Client: A tryptophan sits in a loop at this site on my target, an MPN domain-containing protein from Chloroflexota.

The target is: MSEIDNAFRNIVHKKIIYTVIMKIIIPRLIISKLIEHSLIEDPKECCGYLMGKENEVESIFNCKNIHESPVKRYSVDPLDQISAEKYADENKLDVIAIYHSHTLSQAYPSPTDVSNAVESGWTQPIYVLISLVEKTRPIIRAFNISEDKSVEEVIIEHDGEAYISPTENS

My starting nanobody is: QVQLVETGGGLVQPGGSLKLSCAASGSTFNIDLMGWYRQAPGKQRELVATMYTDGSTYSEDSVKGRFTISRDNAKNTVYLQMNSLKPEDTAVYYCNAWVGGPPPIQYWGQGTQVTVSS

Folding the sequences together gives this model.
Amino acid sequence: MSEIDNAFRNIVHKKIIYTVIMKIIIPRLIISKLIEHSLIEDPKECCGYLMGKENEVESIFNCKNIHESPVKRYSVDPLDQISAEKYADENKLDVIAIYHSHTLSQAYPSPTDVSNAVESGWTQPIYVLISLVEKTRPIIRAFNISEDKSVEEVIIEHDGEAYISPTENS
Amino acid sequence: QVQLVETGGGLVQPGGSLKLSCAASGSTFNIDLMGWYRQAPGKQRELVATMYTDGSTYSEDSVKGRFTISRDNAKNTVYLQMNSLKPEDTAVYYCNAWVGGPPPIQYWGQGTQVTVSS
Repeated sequence: MSEIDNAFRNIVHKKIIYTVIMKIIIPRLIISKLIEHSLIEDPKECCGYLMGKENEVESIFNCKNIHESPVKRYSVDPLDQISAEKYADENKLDVIAIYHSHTLSQAYPSPTDVSNAVESGWTQPIYVLISLVEKTRPIIRAFNISEDKSVEEVIIEHDGEAYISPTENS
Repeated sequence: QVQLVETGGGLVQPGGSLKLSCAASGSTFNIDLMGWYRQAPGKQRELVATMYTDGSTYSEDSVKGRFTISRDNAKNTVYLQMNSLKPEDTAVYYCNAWVGGPPPIQYWGQGTQVTVSS
């Protein structure tokens, strides 16, 4: 077994996922990078990883979508996966989530997304989706996908204020 | 499942040429990328060249201009034409395929020995 194979397996198996994660913390700057990546690649789906510790995201790793039909499907470029593994190892980070965008549909896992997660055995990470159905109003949602193909939404929290009251005097 | 079989290795003099072949069989319709890695004694396995399904390629700087990857889609076979071979090219050459995603699954061949010596 090559060193590259072991490194790739480690990034997949080192995900720190609580039994059922009900929330993921994504800093606003990383949320902005998710949106940027999705819009730059539009009308093609973007993809990549969110990395951090436990349920707190610290960085984003953009990947190239090499799927033959990239408007409706995605496949992560294996060269980018190799680079993502090196990045995670060097920074002592775990992959918390995998993300991709839906350019023409809602922010919800498609039947294909669910099937791929279950059949590959990759149900530990959180699945983050960005919908570009409305290009100036991207919608970001997060989900757990279980081995029985059930989908449960995960709350996304950010590092900003939880609520900003409407201005009454302006 | 995907099985990969390499052929074409052997002993060759410096400056010579070899052509490696890697035939894929099994569930090959999902292969996203096929290519070649090599591992010299005492060294880590390194990427040599790879080809995407759209025909685009990537090669390491050390082999650019000397090695060419090509594909016969009808046979699910990739080739590595190795020209101007040097003693430092001596290694076991492994075929590799990436299937599906996410995450992509890797498949490896058994490897074929290439030895460049006078």

Consultant: Every structure and binding effect discussed here is predicted, and none is measured. Numbering runs sequentially along each chain, without an antibody scheme.

Client: In the binder's CDR3 loop, Pro103 rests against target Phe8 and Trp122. Would P103I outcompete the starting sequence?

Consultant: Plausibly not; they look evenly matched. Isoleucine also reaches target Tyr49 and Ile98, but the extra contact brings no predicted benefit. Proline stays.

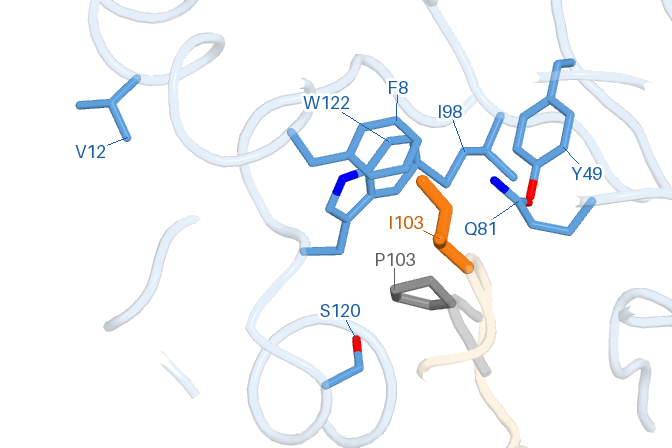
P103I, with the old side chain gray, the new one orange, and target residues including Phe8, Tyr49, Ile98 and Trp122 blue. Dashes in these pictures mark polar contacts in a single prediction; the text counts only contacts that most of the models share.

Client: Its neighbour Pro102 touches target Tyr74 and Ile98, and its backbone hydrogen-bonds to Ser120. Should P102G raise or lower binding?

Consultant: Raise it greatly, by prediction. The binder's backbone now bonds to target Tyr74 through Gly102, and to Ser75 and Val76 through Gly101. Removing the rigid ring probably lets CDR3 settle along this target loop. This becomes the parent sequence.

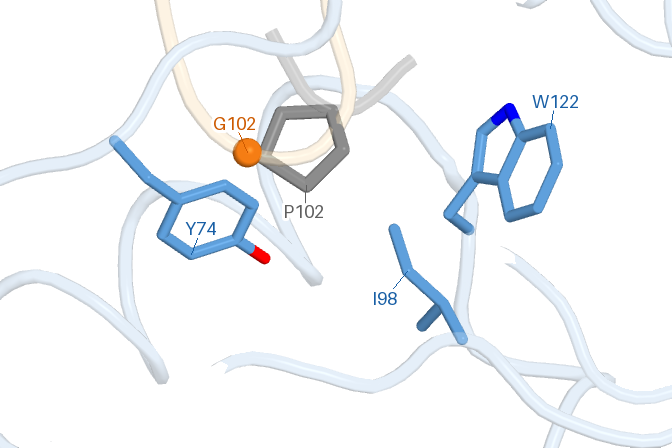
P102G beside target Tyr74, Ile98 and Trp122.

Client: Binder Pro104, also in CDR3, lies against target Val76 and Gln81. Briefly: P104L and binding?

Consultant: Predicted to impair it severely. No reliable placement on the target emerges, so contacts cannot explain the loss.

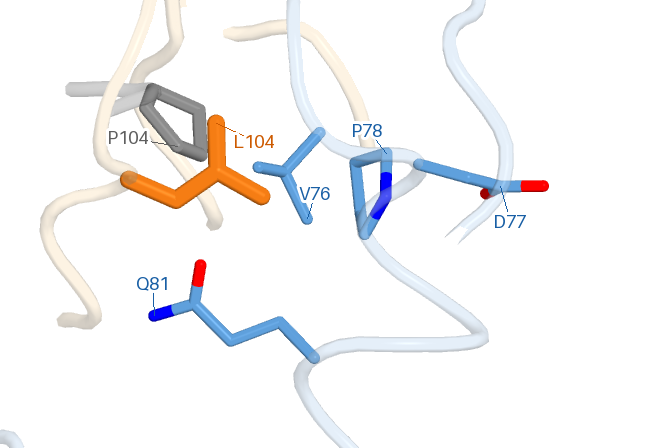
P104L near target Val76, Pro78 and Gln81.

Client: Would P104S, replacing that same proline, beat the parent sequence?

Consultant: No, it is expected to lose. Serine hydrogen-bonds to the backbone of target Val76, while binder Gly101 loses its own bond there. A polar contact apparently cannot replace proline's shape.

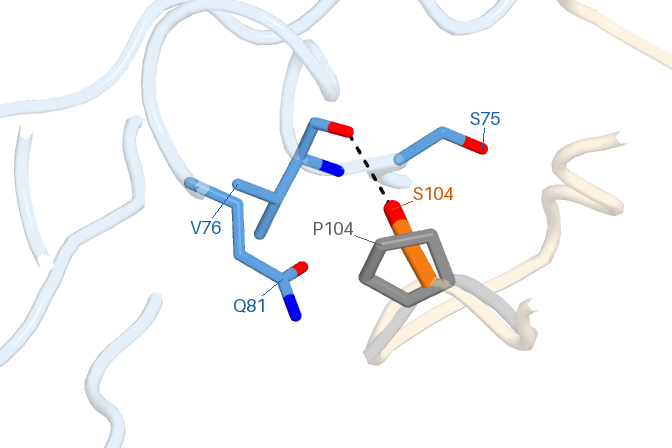
P104S near target Ser75, Val76 and Gln81.

Client: And would P104Y, at that contact with target Val76 and Gln81, raise or lower binding?

Consultant: Lower it sharply, the predictions say, with no dependable bound arrangement. Since small and large replacements both lose, proline's compact ring and backbone constraint probably matter.

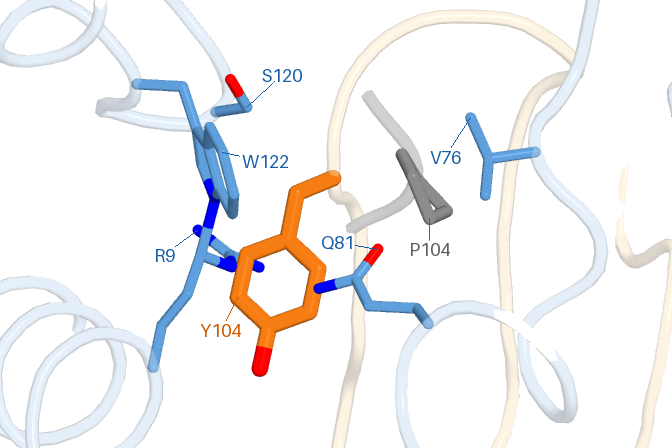
P104Y laid onto the earlier design's pose, near target Val76, Gln81 and Trp122.

Client: Gly100 in CDR3 only grazes target Ser75. What does G100A do to binding?

Consultant: No clear predicted effect. Alanine meets target Ile66 and Pro78, but the binder shifts, and its Asp32 and Tyr52 leave Ile66. These changes may cancel, and glycine stays.

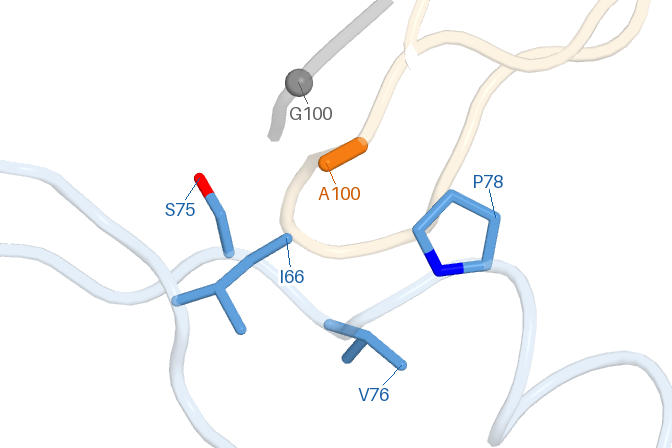
G100A near target Ile66, Ser75 and Pro78.

Client: Neither Asn30 in CDR1 nor Gln106 in CDR3 keeps contact with the target. Would N30S/Q106E outcompete the parent sequence?

Consultant: Yes, it is predicted to. Neither new residue makes steady contact, though the backbone bonds rearrange: binder Gly101 pairs with target Asn116, and Gly102 with the backbones of target Tyr74 and Val76. The effect may be indirect, and neither substitution can be credited alone. Both carry forward.

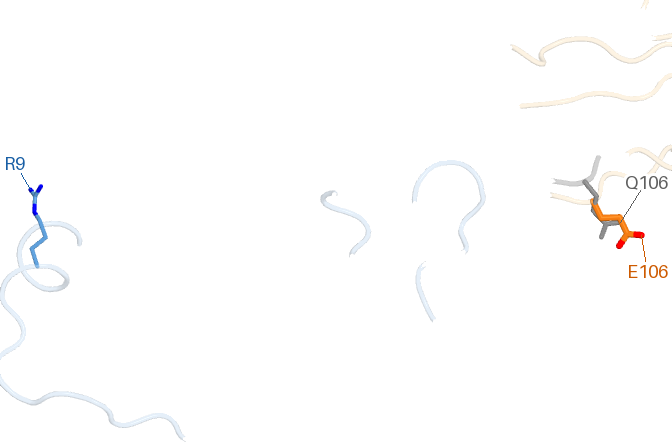
Q106E near target Arg9.

Client: Binder Gly101 now has that backbone bond to target Asn116. Should G101Y raise or lower binding?

Consultant: Raise it, as modelled. Tyrosine keeps the bond and lies against Glu119 and Ser120 on a target helix, while binder Pro103 gains target Tyr74 and binder Ile105 gains Trp122. The ring may help seat the whole loop. It joins the parent sequence.

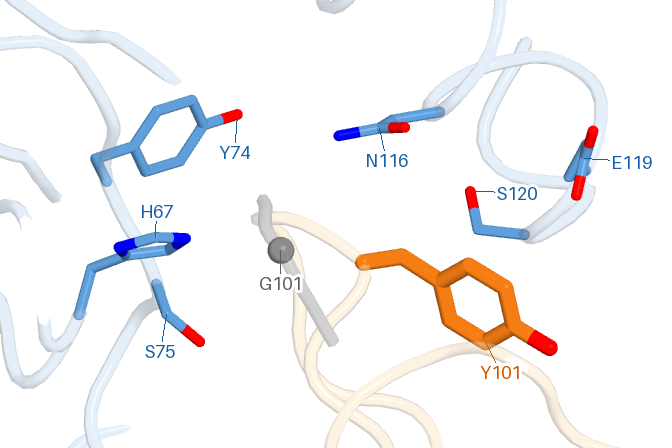
G101Y near target Asn116, Glu119 and Ser120.

Client: Trp98 in CDR3 covers Pro78, Gln81 and Ile82 on another target helix. Briefly: W98Y?

Consultant: A large predicted impairment. Tyrosine keeps only Pro78, and hydrogen bonds to target Ser75 and Asn116 disappear elsewhere. Tryptophan's broader double ring probably spans this surface better.

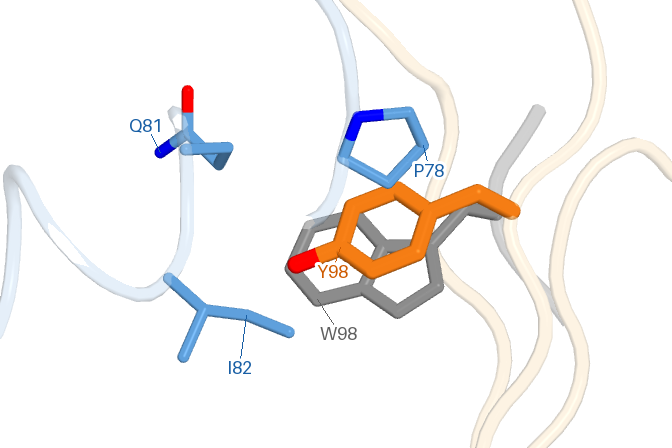
W98Y against target Pro78, Gln81 and Ile82.

Client: Asp32 in CDR1 touches target Ile66 and Pro78 and hydrogen-bonds to Ser75; binder Pro104 now meets Val76, Pro78 and Gln81. Would D32V/P104S beat the parent sequence?

Consultant: No, it is expected to lose. Valine retains just Pro78, and serine makes only a backbone bond to Gln81. This trial cannot separate their contributions.

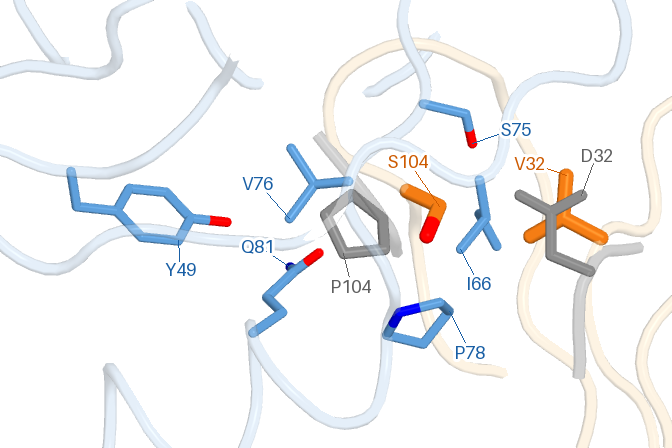
D32V/P104S near target Ile66, Ser75, Pro78 and Gln81.

Client: Would D32V alone, replacing that hydrogen-bonding aspartate, raise or lower binding?

Consultant: Lower it, by prediction. Valine still touches target Ile66 and Pro78, but its side chain cannot bond to Ser75, and binder Tyr101 leaves target Glu119 and Ser120. The polar link probably helps position the binder.

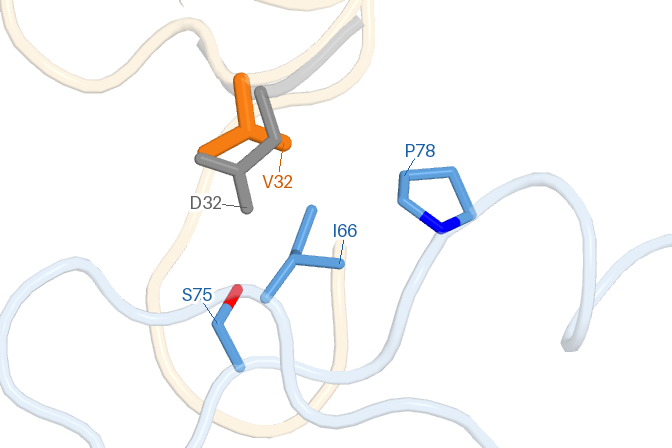
D32V near target Ile66, Ser75 and Pro78.

Client: Phe29 in CDR1 leans on target Asn116 and Glu119. How does F29S affect binding?

Consultant: It is predicted to weaken it greatly. Serine makes no lasting contact, and CDR3 also loses some packing against target Tyr74 and Trp122. Serine is presumably too short to reach the helix.

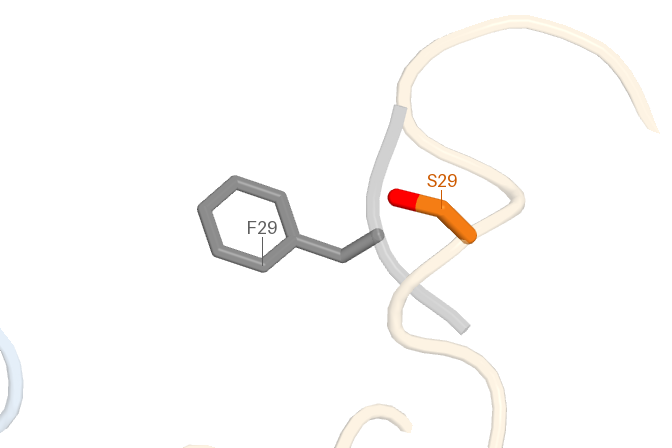
F29S, with the old binder laid onto the new pose and no target residue close enough to draw.

Client: Thr28 in CDR1 has no stable contact, while binder Pro104 meets target Val76, Pro78 and Gln81. Would T28I/P104S outcompete the parent sequence?

Consultant: No, the predictions put it behind. Isoleucine finds no steady partner. Serine touches Pro78 and Gln81, with a backbone bond to the latter, but loses Val76. The result resembles P104S alone, leaving the effect of T28I unresolved.

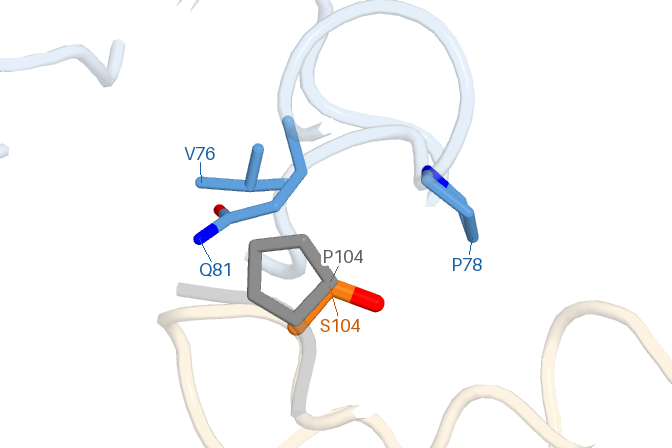
P104S, with the old binder laid onto the new pose, near target Val76, Pro78 and Gln81.

Client: Should D32V/W98Y raise or lower binding? It replaces the binder's partner for target Ser75 and its cover over Pro78, Gln81 and Ile82.

Consultant: A steep drop is expected. Valine keeps target Ile66 and Pro78 without the Ser75 bond, and tyrosine reaches Pro78 and Ile82 but misses Gln81. Each substitution loses alone, and pairing them offers no rescue.

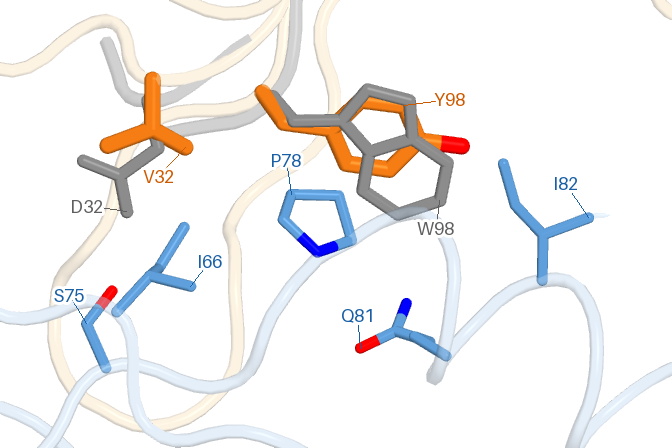
D32V/W98Y near target Ser75, Pro78, Gln81 and Ile82.

Client: Leu33 in CDR1 sits against target Pro78 and Leu79. Briefly: L33Y and binding?

Consultant: Predicted to impair it badly. The variant has no trustworthy placement, so crowding by the larger ring is only a guess.

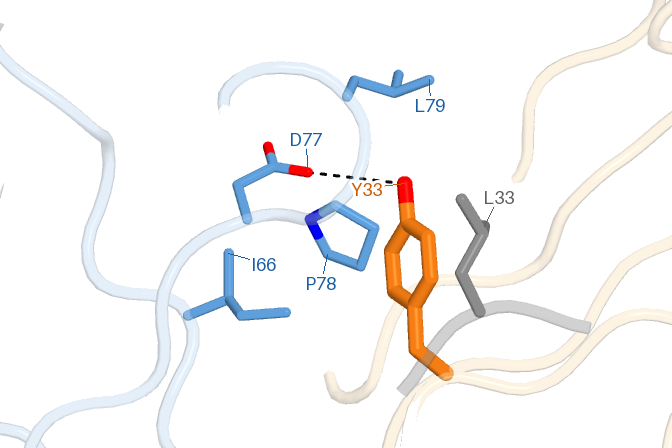
L33Y near target Asp77, Pro78 and Leu79.

Client: Binder Tyr101 lies on target Glu119 and Ser120, its backbone bonded to Asn116. Would Y101M beat the parent sequence?

Consultant: No, it is modelled as weaker. Methionine keeps Glu119 and Ser120, but the bond goes, as does the packing that binder Pro103 and Ile105 gained with tyrosine. A flexible chain may brace the loop less well than a flat ring.

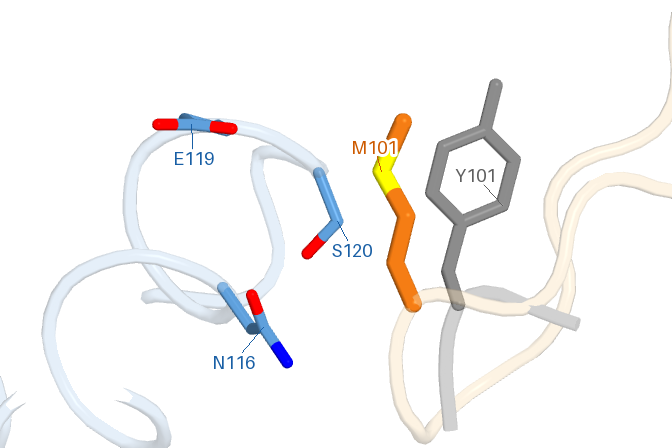
Y101M near target Asn116, Glu119 and Ser120.

Client: Binder Gly102 bonds backbone to backbone with target Val76. Would G102Y raise or lower binding?

Consultant: Lower it greatly, by prediction. Tyrosine touches target Tyr74 and Asn116, and its backbone bond moves to Asn116, while binder Tyr101 loses Asn116 and Glu119. With proline also far behind glycine, this position probably needs smallness and flexibility.

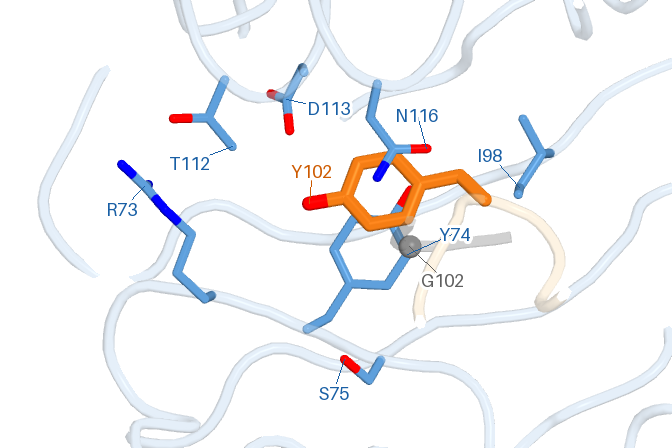
G102Y near target Tyr74, Ile98 and Asn116.

Client: Which design comes out best?

Consultant: The one carrying N30S/G101Y/P102G/Q106E. It is predicted to bind far better than the start, with a confidently modelled interface.

Its sequence is: QVQLVETGGGLVQPGGSLKLSCAASGSTFSIDLMGWYRQAPGKQRELVATMYTDGSTYSEDSVKGRFTISRDNAKNTVYLQMNSLKPEDTAVYYCNAWVGYGPPIEYWGQGTQVTVSS

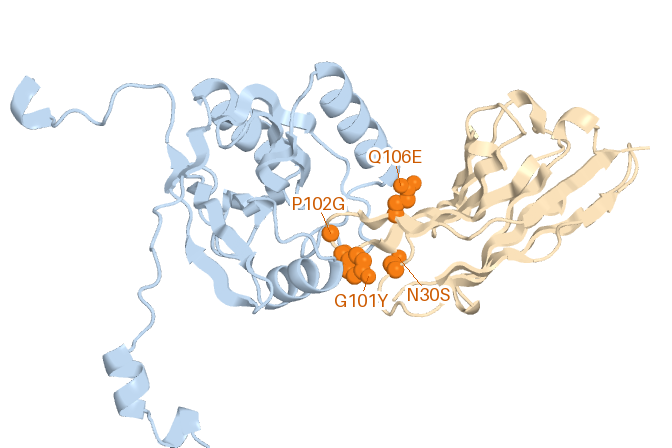
The whole final complex, with the target pale blue, the binder pale orange, and side chains that differ from the start as orange spheres.

Client: What does this target want from a binder?

Consultant: The predictions favor a CDR3 whose backbone can pair with the target loop around Val76. On the binder, that means glycine at 102, with tyrosine at 101 and proline at 104. Position 103, facing target Trp122, accepts proline or isoleucine.

They also favor covering both helices. Binder Phe29 and Tyr101 lay aromatic rings near target Glu119, while binder Trp98 and Leu33 supply a broad ring and an aliphatic side chain around target Pro78. Binder Asp32 adds a hydrogen bond to target Ser75, and binder Tyr52, never varied, adds one to Asp77.

They argue against shrinking binder residues 29 or 98, putting tyrosine at 33 or 102, removing the polar group at 32, or replacing Pro104. Extra contacts alone do not ensure better predicted binding, especially when they displace existing ones.